How can a small protein hold on to a surface that is both greasy and polar? On the MULE transposase domain-containing protein from Hypocreales, the site combines aliphatic and aromatic side chains with strand backbone and positively charged arginines. A binder has to cover the hydrophobic parts without stranding polar groups away from water. All the structures and effects described here are computed, with each design judged at its predicted interface, and none is measured.

Target sequence: MVGLVWTFPYCIRMWRRFPEVVSFDNTYNTNRFKLPLFQVTGQTCLGTVFNAAFGLIDKERLEGFQFLTNGVRTLLDRYSIRTPDVVITDFDDQMKKTLGV

Starting binder: GLYYVPEIFELENGEKVDVETLFEDESDEELSDEELIELAKEAAKESYEIFKELFPDYKVLGIKVKFNDYLFKLKLN

The two are predicted to dock like this:
Amino acid sequence: MVGLVWTFPYCIRMWRRFPEVVSFDNTYNTNRFKLPLFQVTGQTCLGTVFNAAFGLIDKERLEGFQFLTNGVRTLLDRYSIRTPDVVITDFDDQMKKTLGV
Amino acid sequence: GLYYVPEIFELENGEKVDVETLFEDESDEELSDEELIELAKEAAKESYEIFKELFPDYKVLGIKVKFNDYLFKLKLN
């Protein structure tokens, strides 16, 4: 397995309401899998952060980051959530373009 | 090659979790649909074990997998 992307129904409900900003945050994880956990987050109109999706990749390499961004694009399309106005990430500019920013 | 395996985890509380698993087969050989389906089943079991570890308060009753126009359900151990 190279990667995993998932979301919960409550995450989608928040995401549909506040689609404008999407952030990708790497959280060091002490889970027994020792794999990087990424949180895909959005912001409410009050600036409160919420989880939109979660991702796990087995290595911090181009294929893993591409899978993560493709997974987010798939979720946006599946739930008819509009393209974000702002994407905040440490990824390079090419991966930001994949998300439509 | 890289294979995207879309899944739905059906939870005990009635909610459904959308899961996308990326699986890599390192073989240079072209695989049959049956072989790819078996790899997709293995990927889904692996994602289930990871989800269980990360979110132990959520009980998964079933997993549906849609792969290459096939829809199948996994038995959980």

The starting binder meets the target's Met1, Val2, Leu4 and Arg78 with its second strand, and the target's Phe8 with its first helix and a loop. Each variant is compared with the parent sequence, meaning the best design up to that point.

What does S47V do in the binder's first helix?

Prediction: Binding is essentially unchanged. Serine has no steady target contact, whereas valine rests against the target's Trp6 and Phe8, and binder Glu20 picks up the target's Tyr79. The added contacts bring no clear benefit, and serine stays.

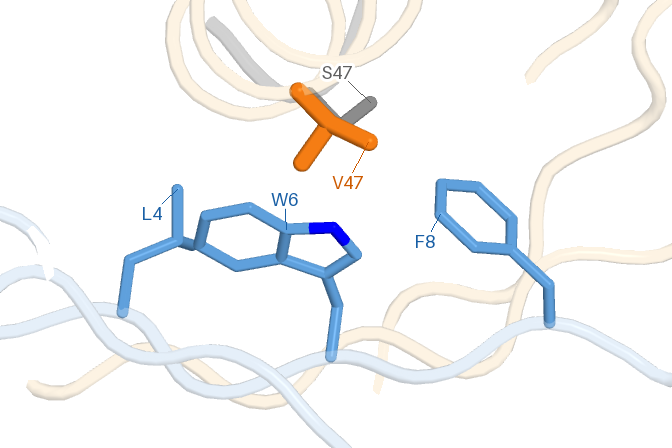
S47V near the target's Leu4, Trp6 and Phe8, with the old binder laid onto the new pose, the old side chain gray, the new one orange and target residues blue. The close-ups each come from a single predicted structure, whose polar contacts are dashed; the text counts only contacts that most of the models share.

What happens with Y4N+L54N, in the first strand and first helix?

Prediction: The variant is far less likely to bind, by the model, which finds no reliable pose. Neither original residue touches the target steadily, so contacts do not explain this. Two small polar replacements may undermine the binder's own packing. Neither is kept.

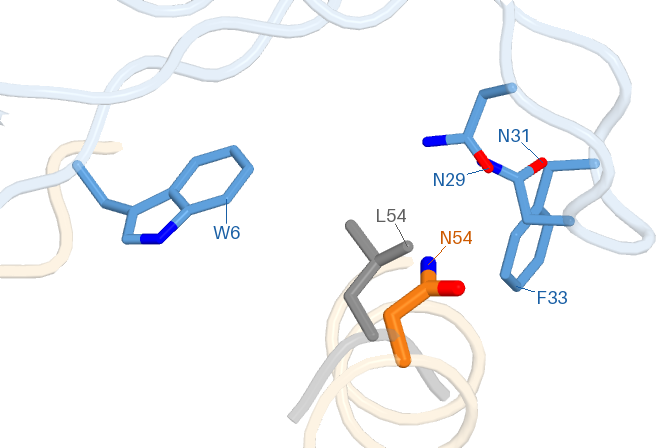
L54N laid onto the parent's pose, with the target's Trp6, Asn29, Asn31 and Phe33.

How does G62S, in the third strand, fare?

Prediction: It is computed to be favorable. Neither glycine nor serine makes steady contact with the target, but the pose shifts: binder Glu20 loses its salt bridge to the target's Arg78, and binder Glu24 leaves the target's Val2. Contacts do not account for the gain, though serine may steady the strand by being less flexible. G62S joins the parent sequence.

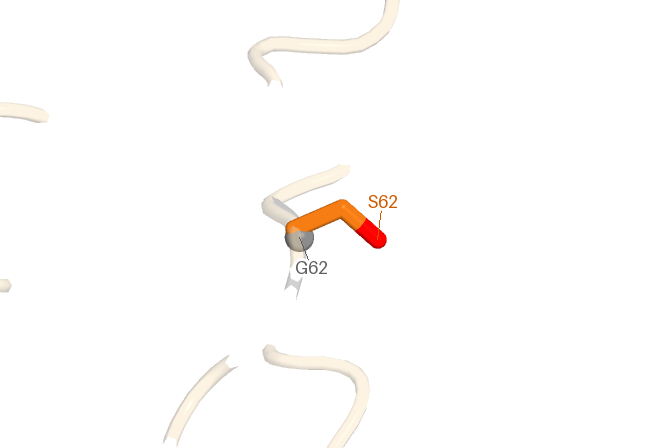
G62S, with no target residue close enough to draw.

What follows from E46I in the first helix?

Prediction: A large loss of predicted binding. Glutamate only grazes the target's Met1, while isoleucine lies against its Leu4, Trp6, Phe33 and Leu56 in a different pose. The new hydrophobic group may draw the binder into a poorer arrangement. Glutamate stays.

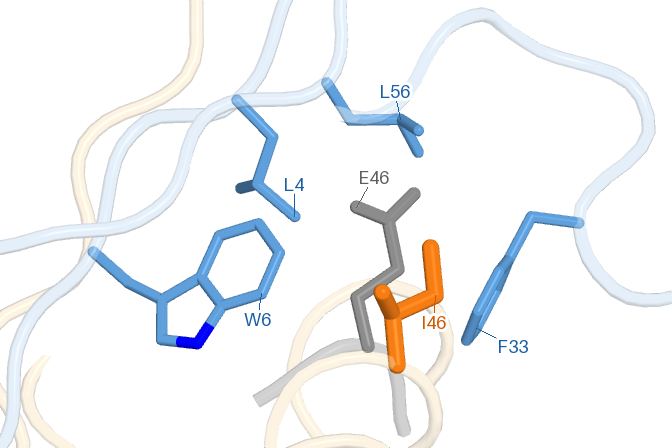
E46I with the target's Leu4, Trp6, Phe33 and Leu56, the old binder laid onto the new pose.

What about Y58E, in a binder loop?

Prediction: The variant is predicted to bind more weakly. Tyrosine leans on the target's Phe8, whereas glutamate finds no steady partner and the binder docks differently. A carboxylate is probably a poor substitute for a ring beside this aromatic residue, and tyrosine is retained.

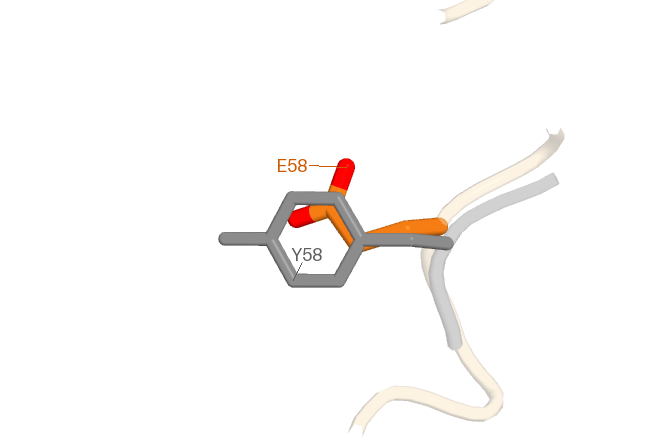
Y58E, the old binder laid onto the new pose, with no target residue close enough to draw.

How does the second strand respond to E20I+T21E?

Prediction: Predicted binding is improved. Binder position 20 keeps its backbone hydrogen bond to the target's Val5 and its contact with Phe67, and isoleucine also reaches Thr74 and Leu75. Binder position 21 now touches the target's Leu4 as well as Met1. Binder Phe23 leaves that Met1, while binder Glu46 packs against it and hydrogen-bonds to its backbone. Isoleucine plausibly suits its largely nonpolar surroundings better than a charge does, but the mutations share the credit. Both are carried forward.

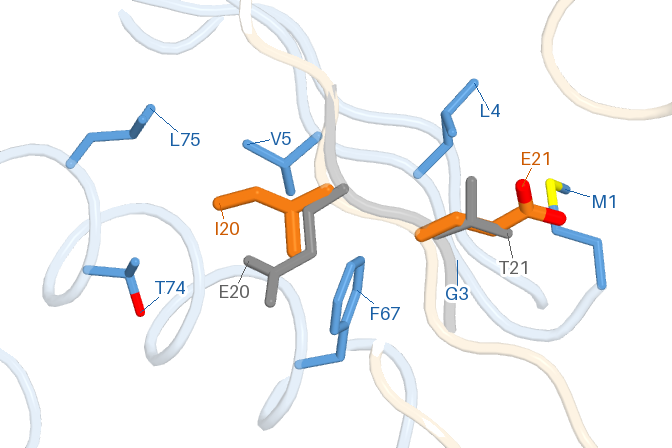
E20I+T21E with the target's Met1, Gly3, Leu4, Val5, Phe67, Thr74 and Leu75.

What is the effect of F55H, in the loop after the first helix?

Prediction: The variant is predicted to bind more tightly. Phenylalanine contacts the target's Trp6, Phe8 and Phe54. Histidine gives up Phe54 but stays against the other two and adds a hydrogen bond to Trp6. A ring that can both pack and hydrogen-bond seems to suit this spot. F55H enters the parent sequence.

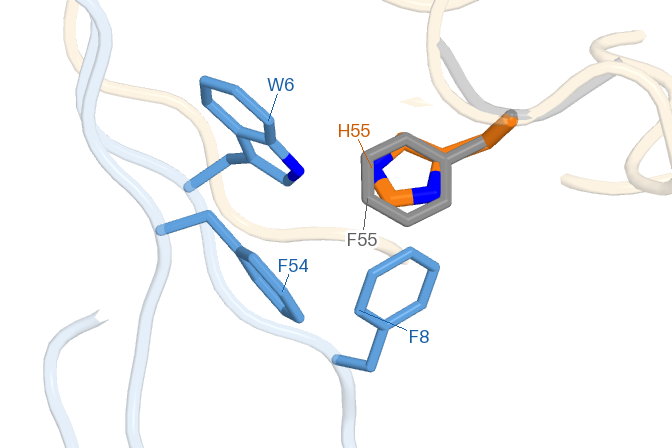
F55H with the target's Trp6, Phe8 and Phe54.

What does I20W do in the second strand?

Prediction: It is computed to be unfavorable. The backbone bond to the target's Val5 survives, but tryptophan packs against Val5 and Leu75, where isoleucine meets Phe67, Thr74 and Leu75. Binder Asp18 also stops packing against the target's Arg78. The bulky ring may fit this space poorly, and isoleucine stays.

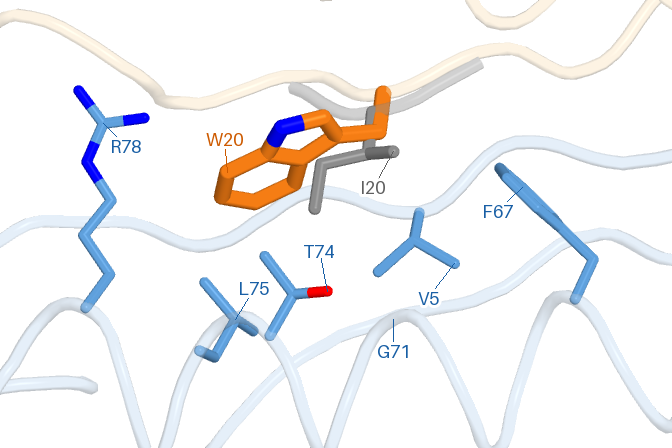
I20W with the target's Val5, Phe67, Gly71, Thr74, Leu75 and Arg78.

And E21Q, one position along?

Prediction: Predicted binding is about the same. Glutamine touches the target's Met1 and Leu4 just as glutamate does, suggesting that the charge matters little here. The parent sequence keeps glutamate.

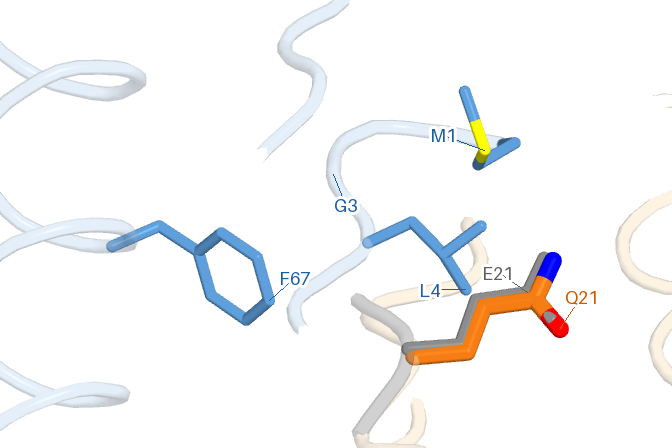
E21Q with the target's Met1, Gly3, Leu4 and Phe67.

What comes of V17D+L54Y, in the second strand and first helix?

Prediction: The pair is computed to be strongly unfavorable. In the parent sequence, both binder residues lie against the target's Trp6, and Val17 also meets its Phe8. The variant docks differently, with aspartate at the target's Pro9 and tyrosine at its Gln39 and Asn51. Losing the aliphatic cover over Trp6 is a plausible cause, though neither mutation can be singled out. Both are dropped.

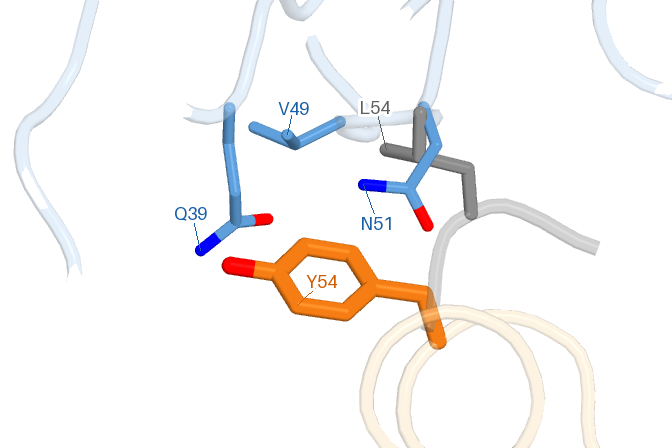
L54Y with the target's Gln39, Val49 and Asn51, the old binder laid onto the new pose.

How does V17T+L54D fare at the same positions?

Prediction: Predicted binding is greatly reduced. The pose shifts, threonine keeps only the target's Phe8, and aspartate has no steady contact. Again both positions leave the target's Trp6, which fits a preference for nonpolar groups around it. Valine and leucine remain.

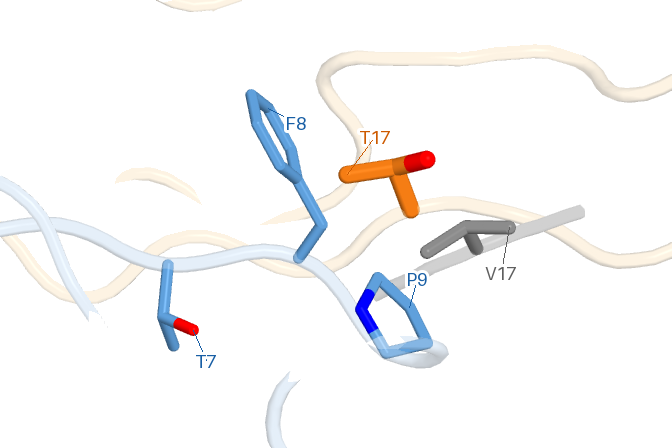
V17T with the target's Thr7, Phe8 and Pro9, the old binder laid onto the new pose.

What happens when the second strand carries D18I+E24K?

Prediction: By the model, binding becomes much less likely, and no dependable pose emerges. Binder Asp18 ordinarily pairs its backbone with the target's Thr7, forms a salt bridge with Arg78 and hydrogen-bonds to Tyr79, while packing against both side chains. Binder Glu24 forms a salt bridge with the target's Arg61. Isoleucine cannot supply those polar side-chain bonds, and lysine could repel arginine, so either may contribute. Both acids stay.

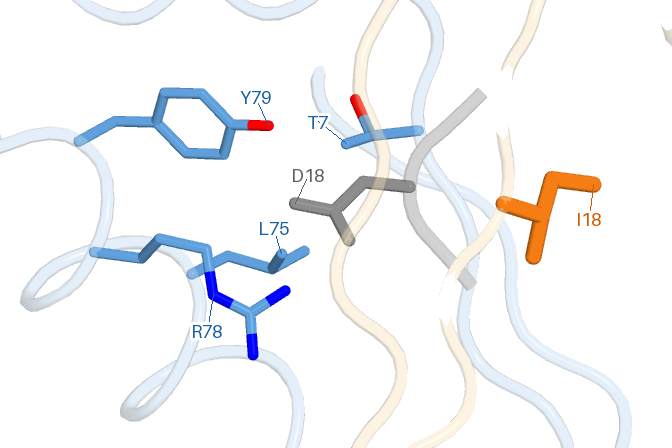
D18I laid onto the parent's pose, with the target's Thr7, Leu75, Arg78 and Tyr79.

What does H55Y do in the loop?

Prediction: There is no clear predicted gain or loss. Like histidine, tyrosine hydrogen-bonds to the target's Trp6 and packs against Trp6 and Phe8, so either polar ring seems to serve. Binder Ile50 and Phe51 lose the target's Leu56 and Trp6, respectively, at no evident net cost. Histidine stays.

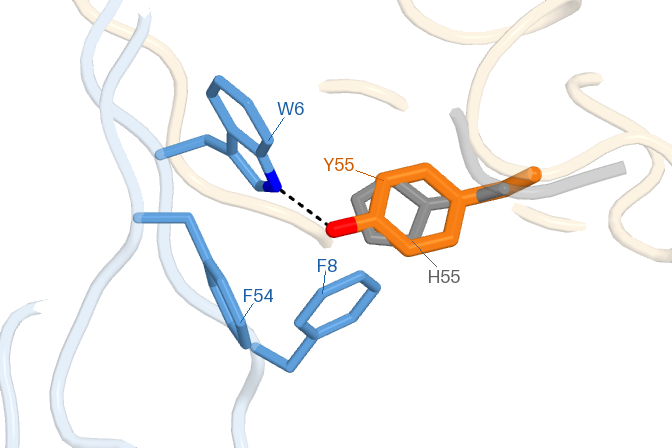
H55Y with the target's Trp6, Phe8 and Phe54.

How about P6D+F23V, in the first and second strands?

Prediction: This is a predicted gain. Neither original residue has a steady target contact. Aspartate forms a salt bridge with the target's Arg78, against which binder Asp18 no longer packs, and valine just brushes the target's Met1 and Val2. The new charge pair is an appealing explanation, but its effect is not isolated. Both mutations join the parent sequence.

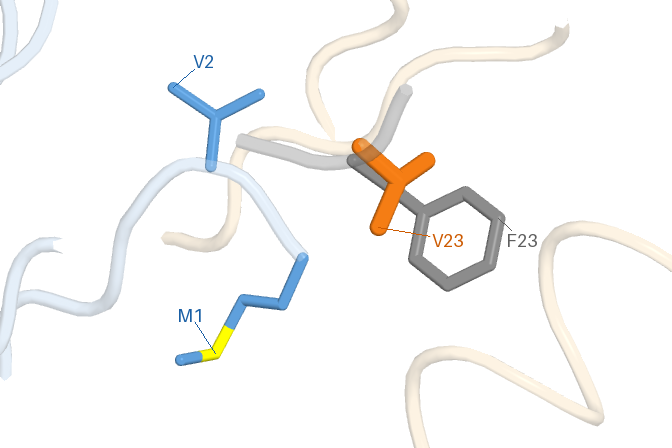
F23V with the target's Met1 and Val2.

What does E21Q+H55Y do on this background?

Prediction: Predicted binding is effectively unchanged, as with each mutation alone. Glutamine keeps the target's Met1 and Leu4. Tyrosine keeps the hydrogen bond to its Trp6 and the packing against Trp6 and Phe8, but lacks the Phe54 contact that histidine makes in this parent. Binder Phe51 also leaves the target's Trp6. Neither mutation is adopted.

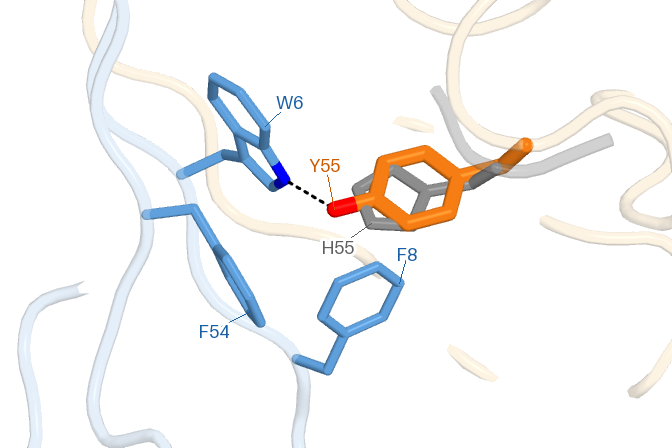
H55Y, from the paired variant, with the target's Trp6, Phe8 and Phe54.

And what does I20W do in the present parent sequence?

Prediction: Predicted binding is again reduced. This time tryptophan keeps the backbone bond and all of isoleucine's partners, and adds packing against the target's Val5 and Arg78. However, binder Asp6 loses its salt bridge to that arginine. In both backgrounds an acid's contact with Arg78 suffers, suggesting that the ring crowds this region. Isoleucine stays.

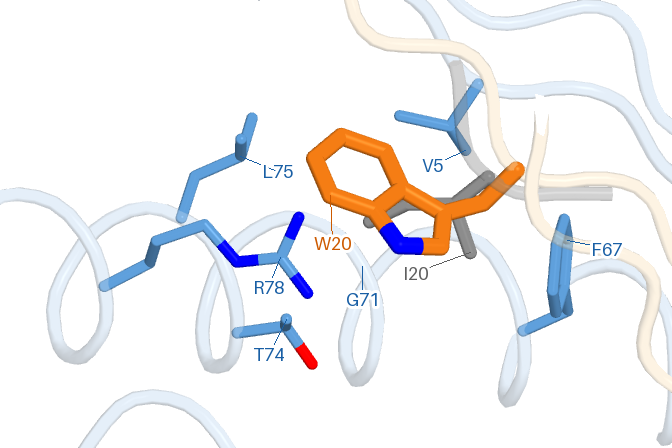
I20W with the target's Val5, Phe67, Gly71, Thr74, Leu75 and Arg78.

The best design overall carries P6D+E20I+T21E+F23V+F55H+G62S. It has a confidently modelled interface and is far more likely to bind than the starting design, by the model.

Final binder: GLYYVDEIFELENGEKVDVIELVEDESDEELSDEELIELAKEAAKESYEIFKELHPDYKVLSIKVKFNDYLFKLKLN

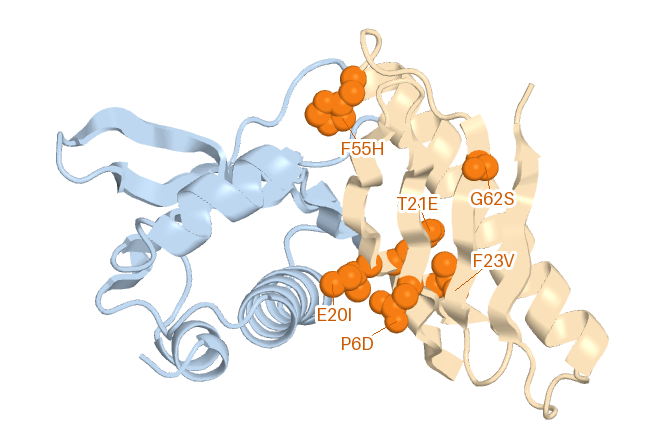
The whole final complex, with the target pale blue, the binder pale orange and side chains that differ from the start as orange spheres.

What does this target want from a binder? The predictions favor a strand that pairs backbone to backbone with the target: binder Asp18 with Thr7, Ile20 with Val5, and Leu22 with Val2 and Gly3. Binder position 20 does best with a medium-sized aliphatic side chain facing the target's Phe67, Thr74 and Leu75, while position 21 accepts glutamate or glutamine.

Around the target's Trp6 and Phe8, they favor nonpolar cover from binder Val17, Val19, Phe51 and Leu54, a hydrogen-bonding ring at 55 and an aromatic at 58. Binder Ile50 covers the target's Met1, Leu4, Phe33 and Leu56. Acids answer the target's arginines, with binder Asp6 and Asp18 at Arg78 and Glu53 at Arg32. Away from the interface, serine is preferred to glycine at binder position 62.

The predictions argue against binder Trp20, Ile46 and Glu58, against making positions 17 and 54 polar together, and against the pairs Y4N+L54N and D18I+E24K. Extra hydrophobic contact alone does not ensure better predicted binding.